Side-chain changes in a minibinder against bacterial single-stranded DNA-binding protein

The target, a bacterial single-stranded DNA-binding protein, had this sequence: MRGYSKVIIMGNLTRDPELKYLPSGTAVTSFTVAVSRNYVLQSGEQREETSFFSVIVWGKQAENCNQFLKKGSPVFVDGRLRQRSWEDKDGQRRSVVEIVGFTVQFLGGRPSPEQEFEEQEEIPLPEEELPF

The starting binder was a helical design of 67 residues: DREEEILDNIVEMLKEFYPGMSDEEIRQMLIDNGREDAIDIYLDDKEYGYTPDMIAYFIVEWLKENQ

A model of the two together, with the target as the first chain:
Amino acid sequence: MRGYSKVIIMGNLTRDPELKYLPSGTAVTSFTVAVSRNYVLQSGEQREETSFFSVIVWGKQAENCNQFLKKGSPVFVDGRLRQRSWEDKDGQRRSVVEIVGFTVQFLGGRPSPEQEFEEQEEIPLPEEELPF
Amino acid sequence: DREEEILDNIVEMLKEFYPGMSDEEIRQMLIDNGREDAIDIYLDDKEYGYTPDMIAYFIVEWLKENQ
């Protein structure tokens, strides 16, 4: 059976996004989302924990993310997990997990002033996740 | 030989990312950084349904992590 993953996160960018264009002209934007939570231990002690998730977005959404997001921007991301693995120079097996964003919603303030009047509320585009 | 065909496909996908490298140089770079890992990335991402552009990007990022 083919595996599947689904991830939904909401948080704030830790820095400005990075936009690249592939040789084909396809846009790719990456950014990191800080997700904080509070919880209470069985002892009654309160903790705050912040996690950092790498997100990659493609195509038009990548251009929109780079245009409308900046350090601190609140964001909602719906996507999939992807793991990459390698062997480092010391022979140790390393892996990281990143989120490939399917839908991104901009949750807070407006983008740059020049573009505020052209942006509409994000409308989730229908996009099928194709199982194999 | 199936793995050789897969490596040929990967090399073709990466040519525009490395315009100053020959096919043989790209192939050797893949082998040096982990032939089996490169093949696994290609097969897994293709099965998942990523486009050739996305797969190439992921392999290029993997190469950067190995260096």

The site lay mainly on the target's strands, where Leu22, Val28, Trp58 and Val100 offered nonpolar surface beside basic Arg80, Arg82 and Arg84. Trp86 and a loop bearing Pro23 and Ser24 also took part. The binder approached chiefly with its third and fourth helices. All structures, and all verdicts on whether a change strengthened, weakened or preserved binding, were computed rather than measured.

D40E lengthened an acid in the binder's third helix that had no steady contact with the target. Per the model, binding moved neither up nor down, and the starting design remained the incumbent, the best so far. Glu40 found no lasting partner either, which probably explained the indifference.

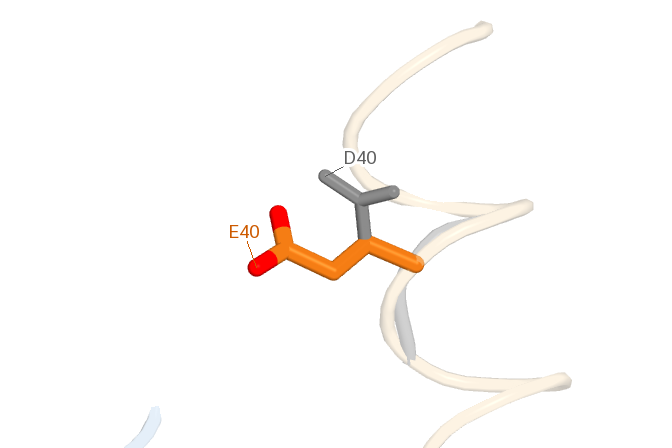
D40E, with the old side chain in gray and the new in orange; target residues, blue in the close-ups, are too distant to appear here. Dashes in these pictures mark polar contacts in a single prediction; some don't hold up in repeat predictions, and the text doesn't count them.

E16K+F58M altered binder Glu16, which lay against target Pro23, and binder Phe58, which rested on target Trp58 and Arg82. Judged against the incumbent, the variant's predicted hold was far looser, and it was dropped. No reliable bound structure emerged. Either the charge reversal or the loss of the aromatic ring could have been responsible.

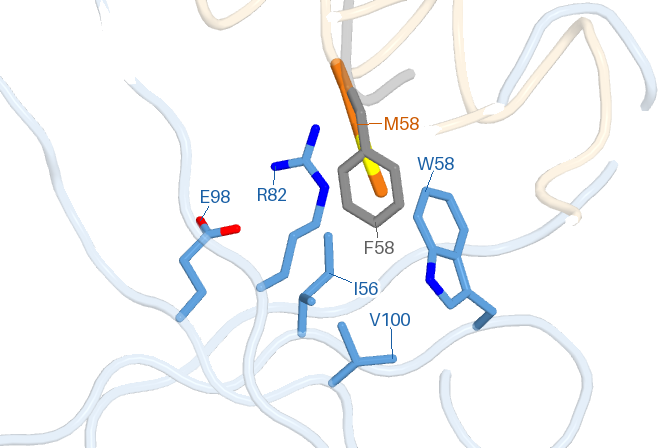
F58M beside target Ile56, Trp58 and Arg82.

E65I replaced a fourth-helix glutamate that paired with target Arg84 and leaned on Trp86. The mutant was expected to bind more avidly and became the incumbent. Ile65 gave up the salt bridge but kept the Trp86 contact, while binder Asp53 settled against target Ser24. A hydrocarbon side chain apparently suited the indole ring well enough to outweigh the lost ion pair.

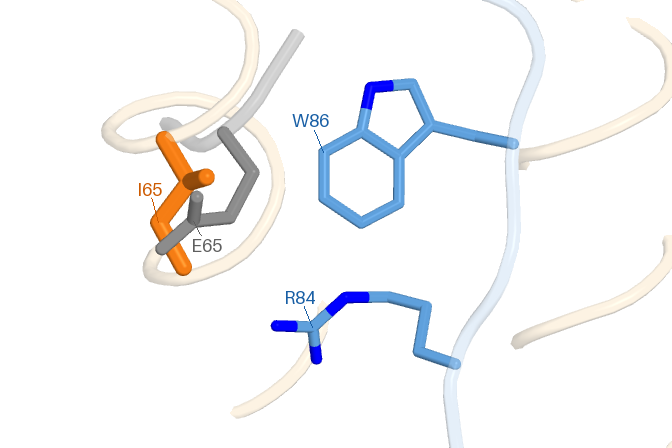
E65I with target Arg84 and Trp86.

D45R reversed the charge of a third-helix aspartate that formed a salt bridge with target Arg82. Modelled binding fell steeply, and the incumbent stood. The variant could not be placed with confidence, plausibly because an attraction had become a repulsion among the target's arginines.

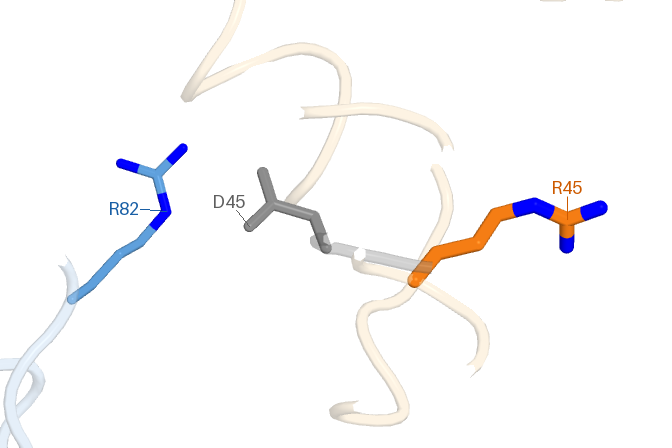
D45R near target Arg82, with the variant laid onto the earlier design's pose.

Y50E changed a binder loop tyrosine that hydrogen-bonded to target Arg80 and packed against Arg82 and Val100. The predicted hold was looser, and Tyr50 was retained. Glu50 paired with Arg80 and touched target Trp58, but left Arg82 and Val100, and binder Tyr57 lost contact with Trp58. A salt bridge seemed a poor exchange for a ring that could both pack and hydrogen-bond.

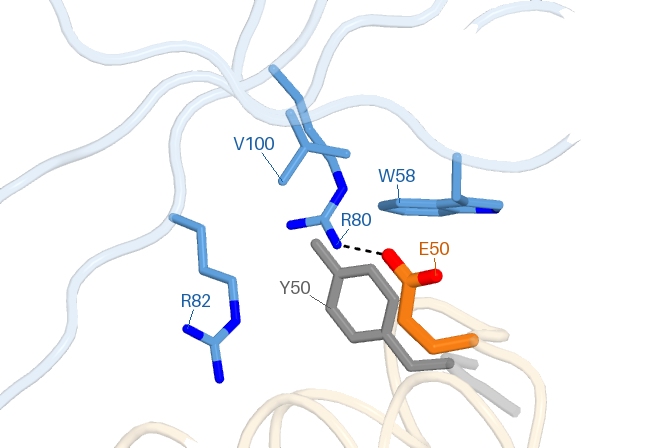
Y50E among target Trp58, Arg80, Arg82 and Val100.

D37E extended a third-helix aspartate that touched target Trp86, hydrogen-bonded to the backbone of Glu87 and paired with Arg93. The mutant was expected to bind much less avidly and was set aside. Only the Arg93 bridge survived. The extra methylene presumably carried the carboxylate past the backbone site, since hydrogen bonds demand more exact geometry than charge attraction does.

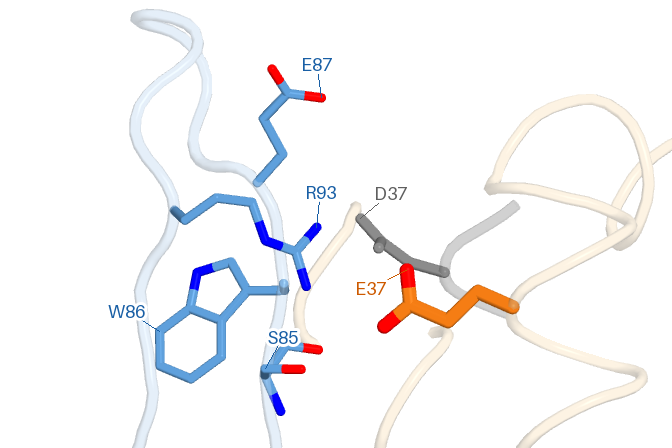
D37E with target Trp86, Glu87 and Arg93.

M54F put a ring in place of a fourth-helix methionine lying against target Trp58. Per the model, binding moved sharply downward, leaving the incumbent unchanged. With no trustworthy complex to inspect, the cause was uncertain, but rigid phenylalanine may have crowded a space that a flexible chain could fit.

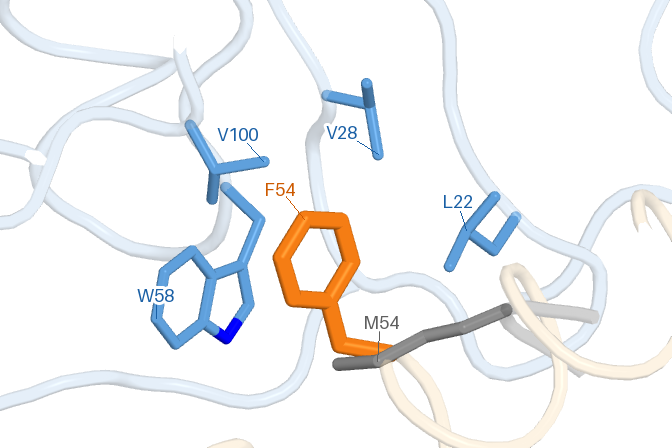
M54F near target Leu22, Val28, Trp58 and Val100.

E61R reversed a fourth-helix glutamate that paired with target Lys20. Judged against the incumbent, the predicted hold was firmer, and the change was carried forward. Arg61 bridged to target Glu98, although it also came near the like charge of Arg82. Elsewhere, binder Asp45 gained a bridge to target Arg84, and binder Tyr57 reached target Ile56. These gains probably outweighed the repulsion.

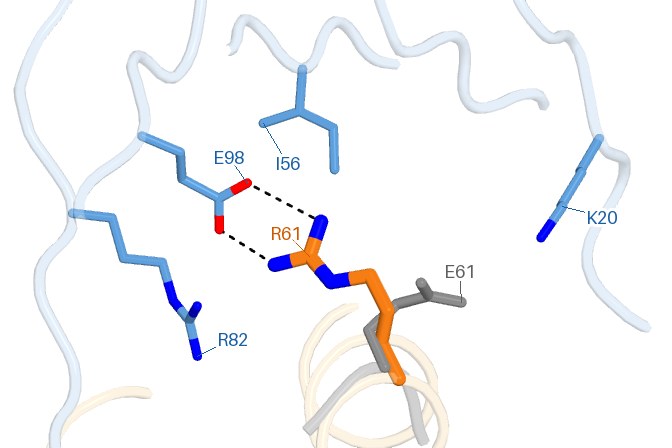
E61R with target Lys20, Ile56, Arg82 and Glu98.

E16Y+D53E changed binder Glu16, beside target Pro23, and binder Asp53, which touched target Leu22 and Ser24 and hydrogen-bonded to Ser24 and Thr26. The mutant was expected to bind far less avidly and was discarded. Its placement was unresolved. A longer acid might have overshot the target's hydroxyls, but the tyrosine could equally have been at fault.

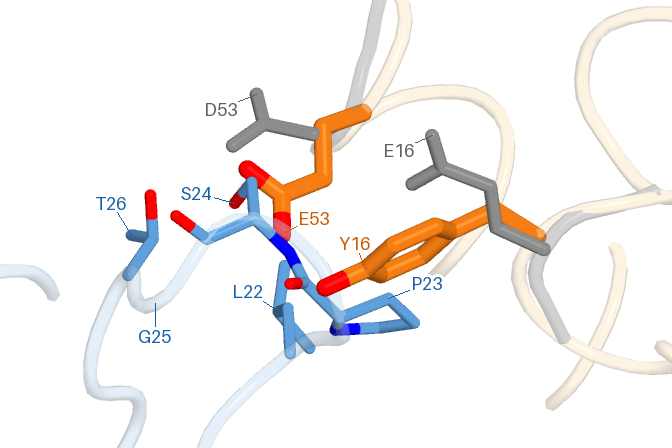
E16Y+D53E near target Pro23, Ser24 and Thr26, with the variant laid onto the earlier design's pose.

Y48D+M54Q replaced binder Tyr48, which packed against and hydrogen-bonded to target Arg80, and binder Met54, the neighbor of target Trp58. Modelled binding moved upward, and both changes entered the incumbent. Asp48 formed a salt bridge with target Arg84 and backbone hydrogen bonds with Arg2 and Arg80. Gln54, slender like methionine, stayed against Trp58, while binder Asp37 lost its bridge to target Arg93. Another acid among the arginines was a plausible benefit, though neither change was tested alone.

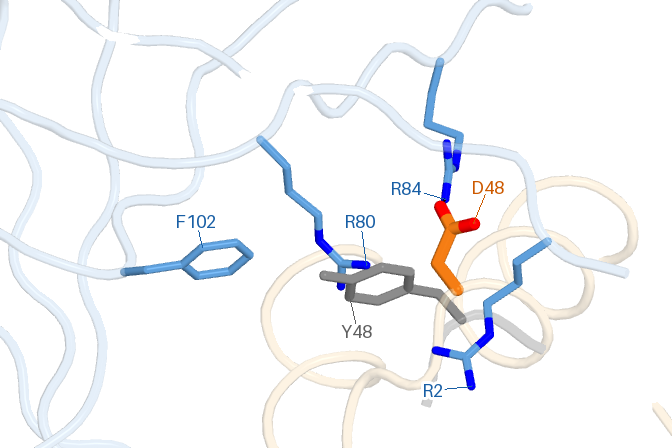
Y48D with target Arg2, Arg80 and Arg84.

D37M removed the charge from the binder aspartate that still touched target Trp86 and bonded to the Glu87 backbone. The predicted hold was looser, so Asp37 stayed. Met37 packed against Arg84 and Trp86 without the hydrogen bond, and binder Asp48 lost its bridge to Arg84. Both replacements at position 37 had forfeited the backbone bond, suggesting that it mattered more than charge or packing alone.

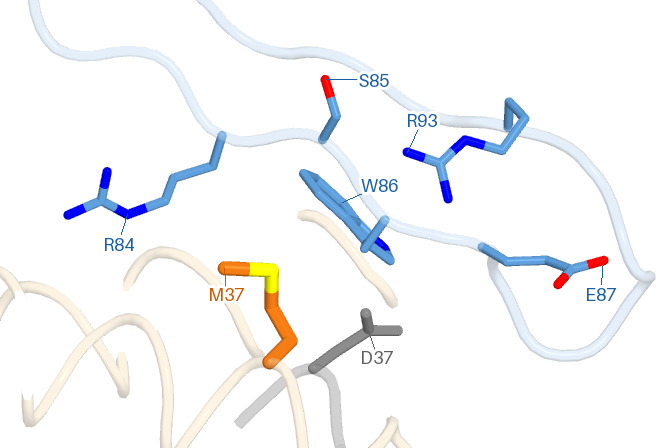
D37M with target Arg84, Trp86 and Glu87.

Y57D exchanged a fourth-helix tyrosine nestled among target Leu22, Val28, Ile56 and Trp58 for a small acid. The mutant was expected to bind much less avidly and was not kept. The model found no dependable way to seat it. Aspartate would probably have left this hydrophobic patch uncovered while pushing a charge into it.

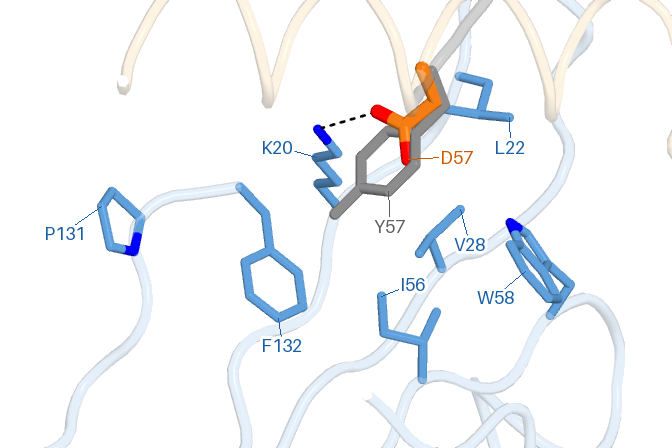
Y57D among target Leu22, Val28, Ile56 and Trp58.

F17Y added a hydroxyl to a first-helix ring touching target Leu22 and Pro23. Computed binding was essentially unmoved, and the incumbent kept Phe17. Tyr17 held on to Pro23 but not Leu22, while binder Asp37 regained its bridge to target Arg93. Either ring appeared adequate against the proline.

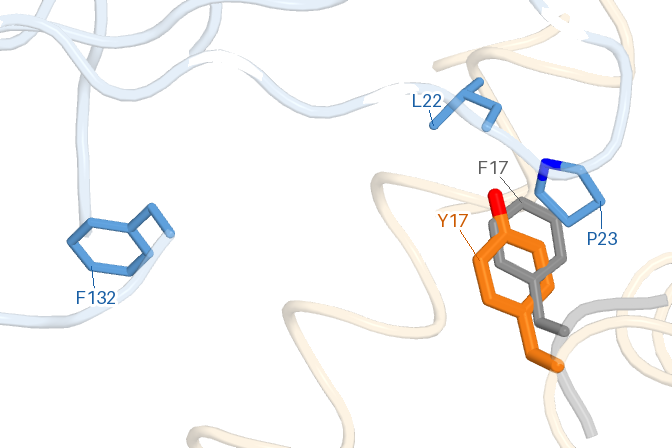
F17Y beside target Leu22 and Pro23.

N33Q lengthened a second-helix asparagine that only grazed target Lys89. Judged against the incumbent, the predicted hold was far looser, and the variant was rejected. No convincing complex was obtained, and so faint an original contact did not explain the loss.

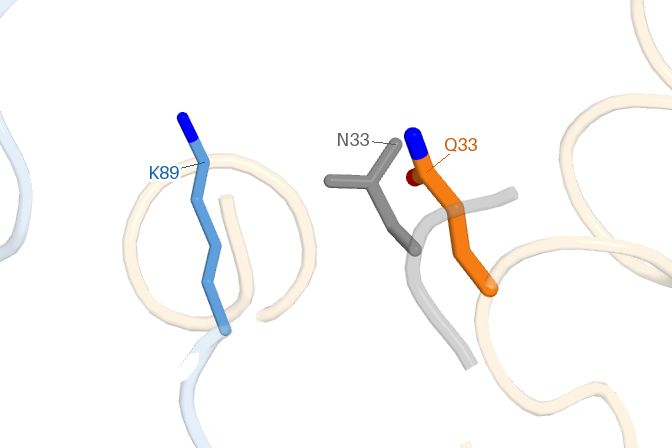
N33Q near target Lys89.

F58Y added a hydroxyl to the binder ring resting on target Ile56, Trp58 and Arg82. The mutant was expected to bind much as the incumbent did and was not adopted. Tyr58 preserved that packing and hydrogen-bonded to Trp58, but binder Tyr50 slipped off target Val100. The new bond may merely have offset such losses and the cost of taking a hydroxyl out of water.

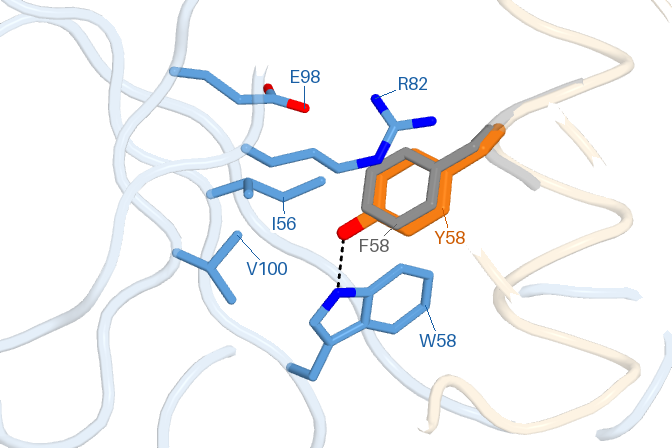
F58Y with target Ile56, Trp58 and Arg82.

D45E lengthened the binder aspartate now bridging target Arg82 and Arg84. Per the model, binding dropped sharply, and Asp45 was retained. Glu45 kept both bridges, yet binder Asp48 lost its links to the target's Arg80 and Arg84, and binder Asp37 its bond to the Glu87 backbone. The charge was suitable, but the longer reach seemed to disturb neighboring contacts.

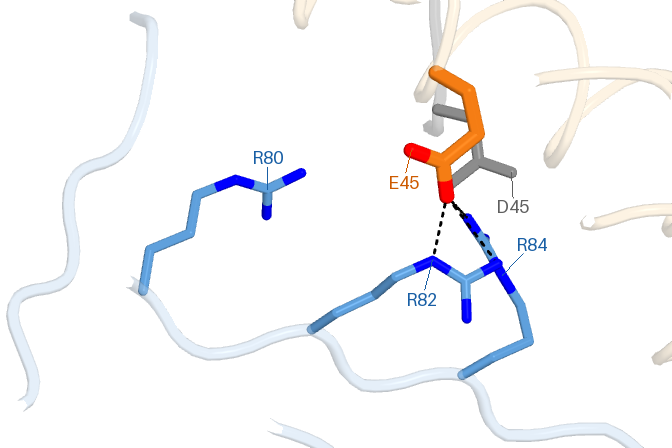
D45E with target Arg80, Arg82 and Arg84.

F17L+K64P changed binder Phe17, on target Leu22 and Pro23, and binder Lys64, which had no steady partner. The predicted hold was much looser, and neither change was kept. The bound arrangement was left in doubt. Proline could have distorted the fourth helix, though its effect could not be separated from the loss of the ring.

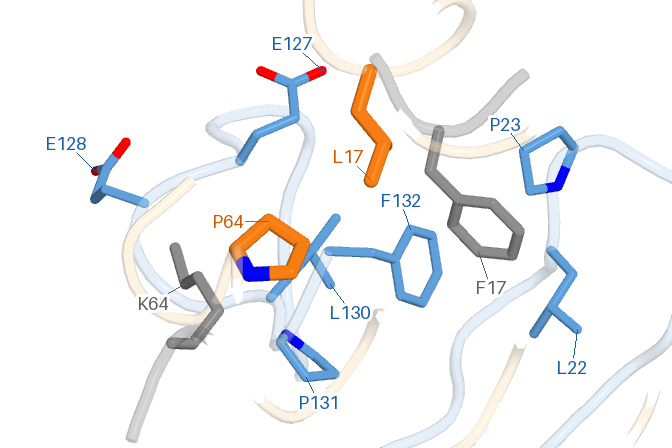
F17L+K64P near target Leu22, Pro23 and Pro131, with the variant laid onto the earlier design's pose.

D45S substituted a small neutral residue for the binder acid between target Arg82 and Arg84. The mutant was expected to bind less avidly, and the incumbent stood. Ser45 merely brushed Arg82, binder Asp48 lost its bridge to Arg84, and binder Arg61 now lay near that arginine's like charge. With the arginine and glutamate results, this suggested that position 45 needed both negative charge and short reach.

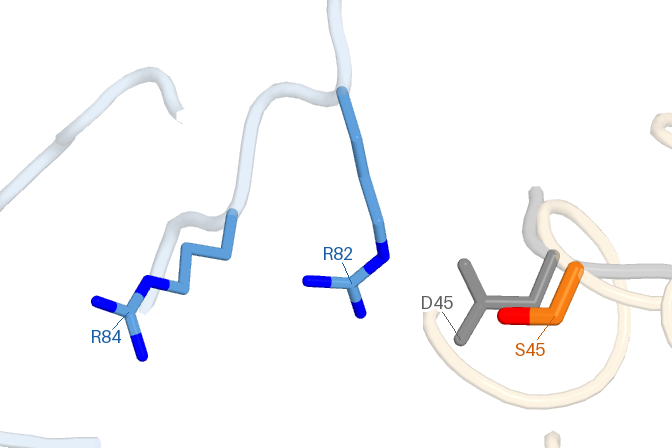
D45S with target Arg82 and Arg84.

D48Q+F58Y altered binder Asp48, which paired with target Arg84 and made backbone bonds with Arg2 and Arg80, and binder Phe58, on target Ile56, Trp58 and Arg82. Modelled binding moved downward, and the pair was dropped. Gln48 kept only the Arg80 bond, while Tyr58 packed and bonded as it had alone. Since F58Y by itself had been neutral, losing the aspartate was the likely cause.

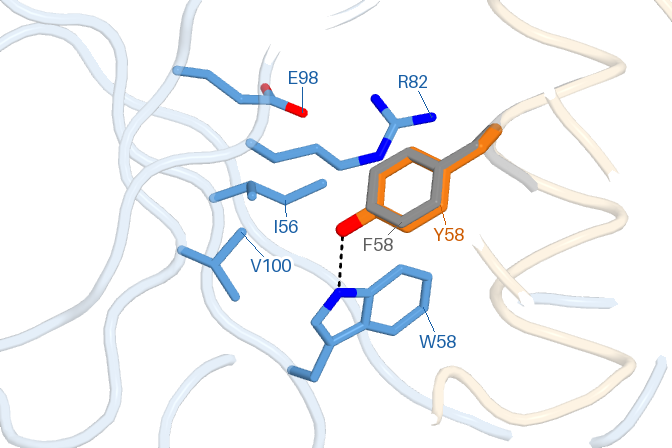
F58Y with target Ile56, Trp58 and Arg82.

The best design overall carried Y48D+M54Q+E61R+E65I and was predicted to bind far better than the start, through a confidently modelled interface. Its sequence was: DREEEILDNIVEMLKEFYPGMSDEEIRQMLIDNGREDAIDIYLDDKEDGYTPDQIAYFIVRWLKINQ

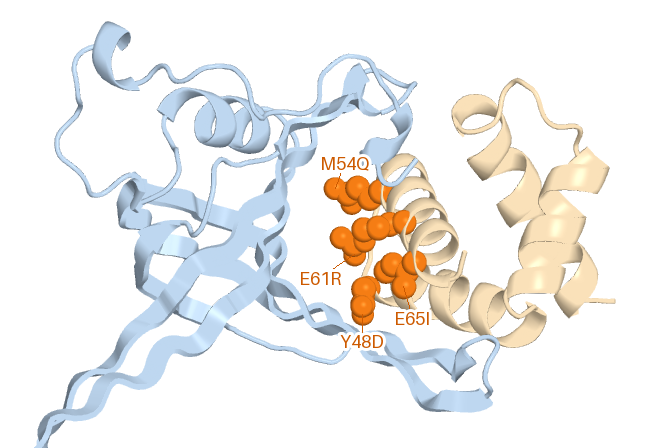
The final complex, with the target in pale blue, the binder in pale orange and the side chains that differ from the start as orange spheres.

The predictions favored a binder that covered the target's nonpolar patch with rings: Tyr57 over Leu22, Val28, Ile56 and Trp58, phenylalanine or tyrosine at 58 beside it, and Tyr50 across Arg80, Arg82 and Val100. Against target Trp58, binder position 54 accepted flexible methionine or glutamine. At the margins, either ring served at 17 against target Pro23, and isoleucine was preferred to glutamate at 65 against target Trp86.

For polar contacts, the predictions favored short acids: binder Asp45 and Asp48 at the target's arginines, and Asp37 at its Glu87 backbone. Asp53 bonded to target Ser24 and Thr26 but was never changed alone. Positive charge suited position 61, where arginine reached target Glu98. The changes to avoid were longer side chains at 33, 37 or 45, loss of negative charge at 45 or 48, phenylalanine at 54, and acids in place of the tyrosines at 50 and 57.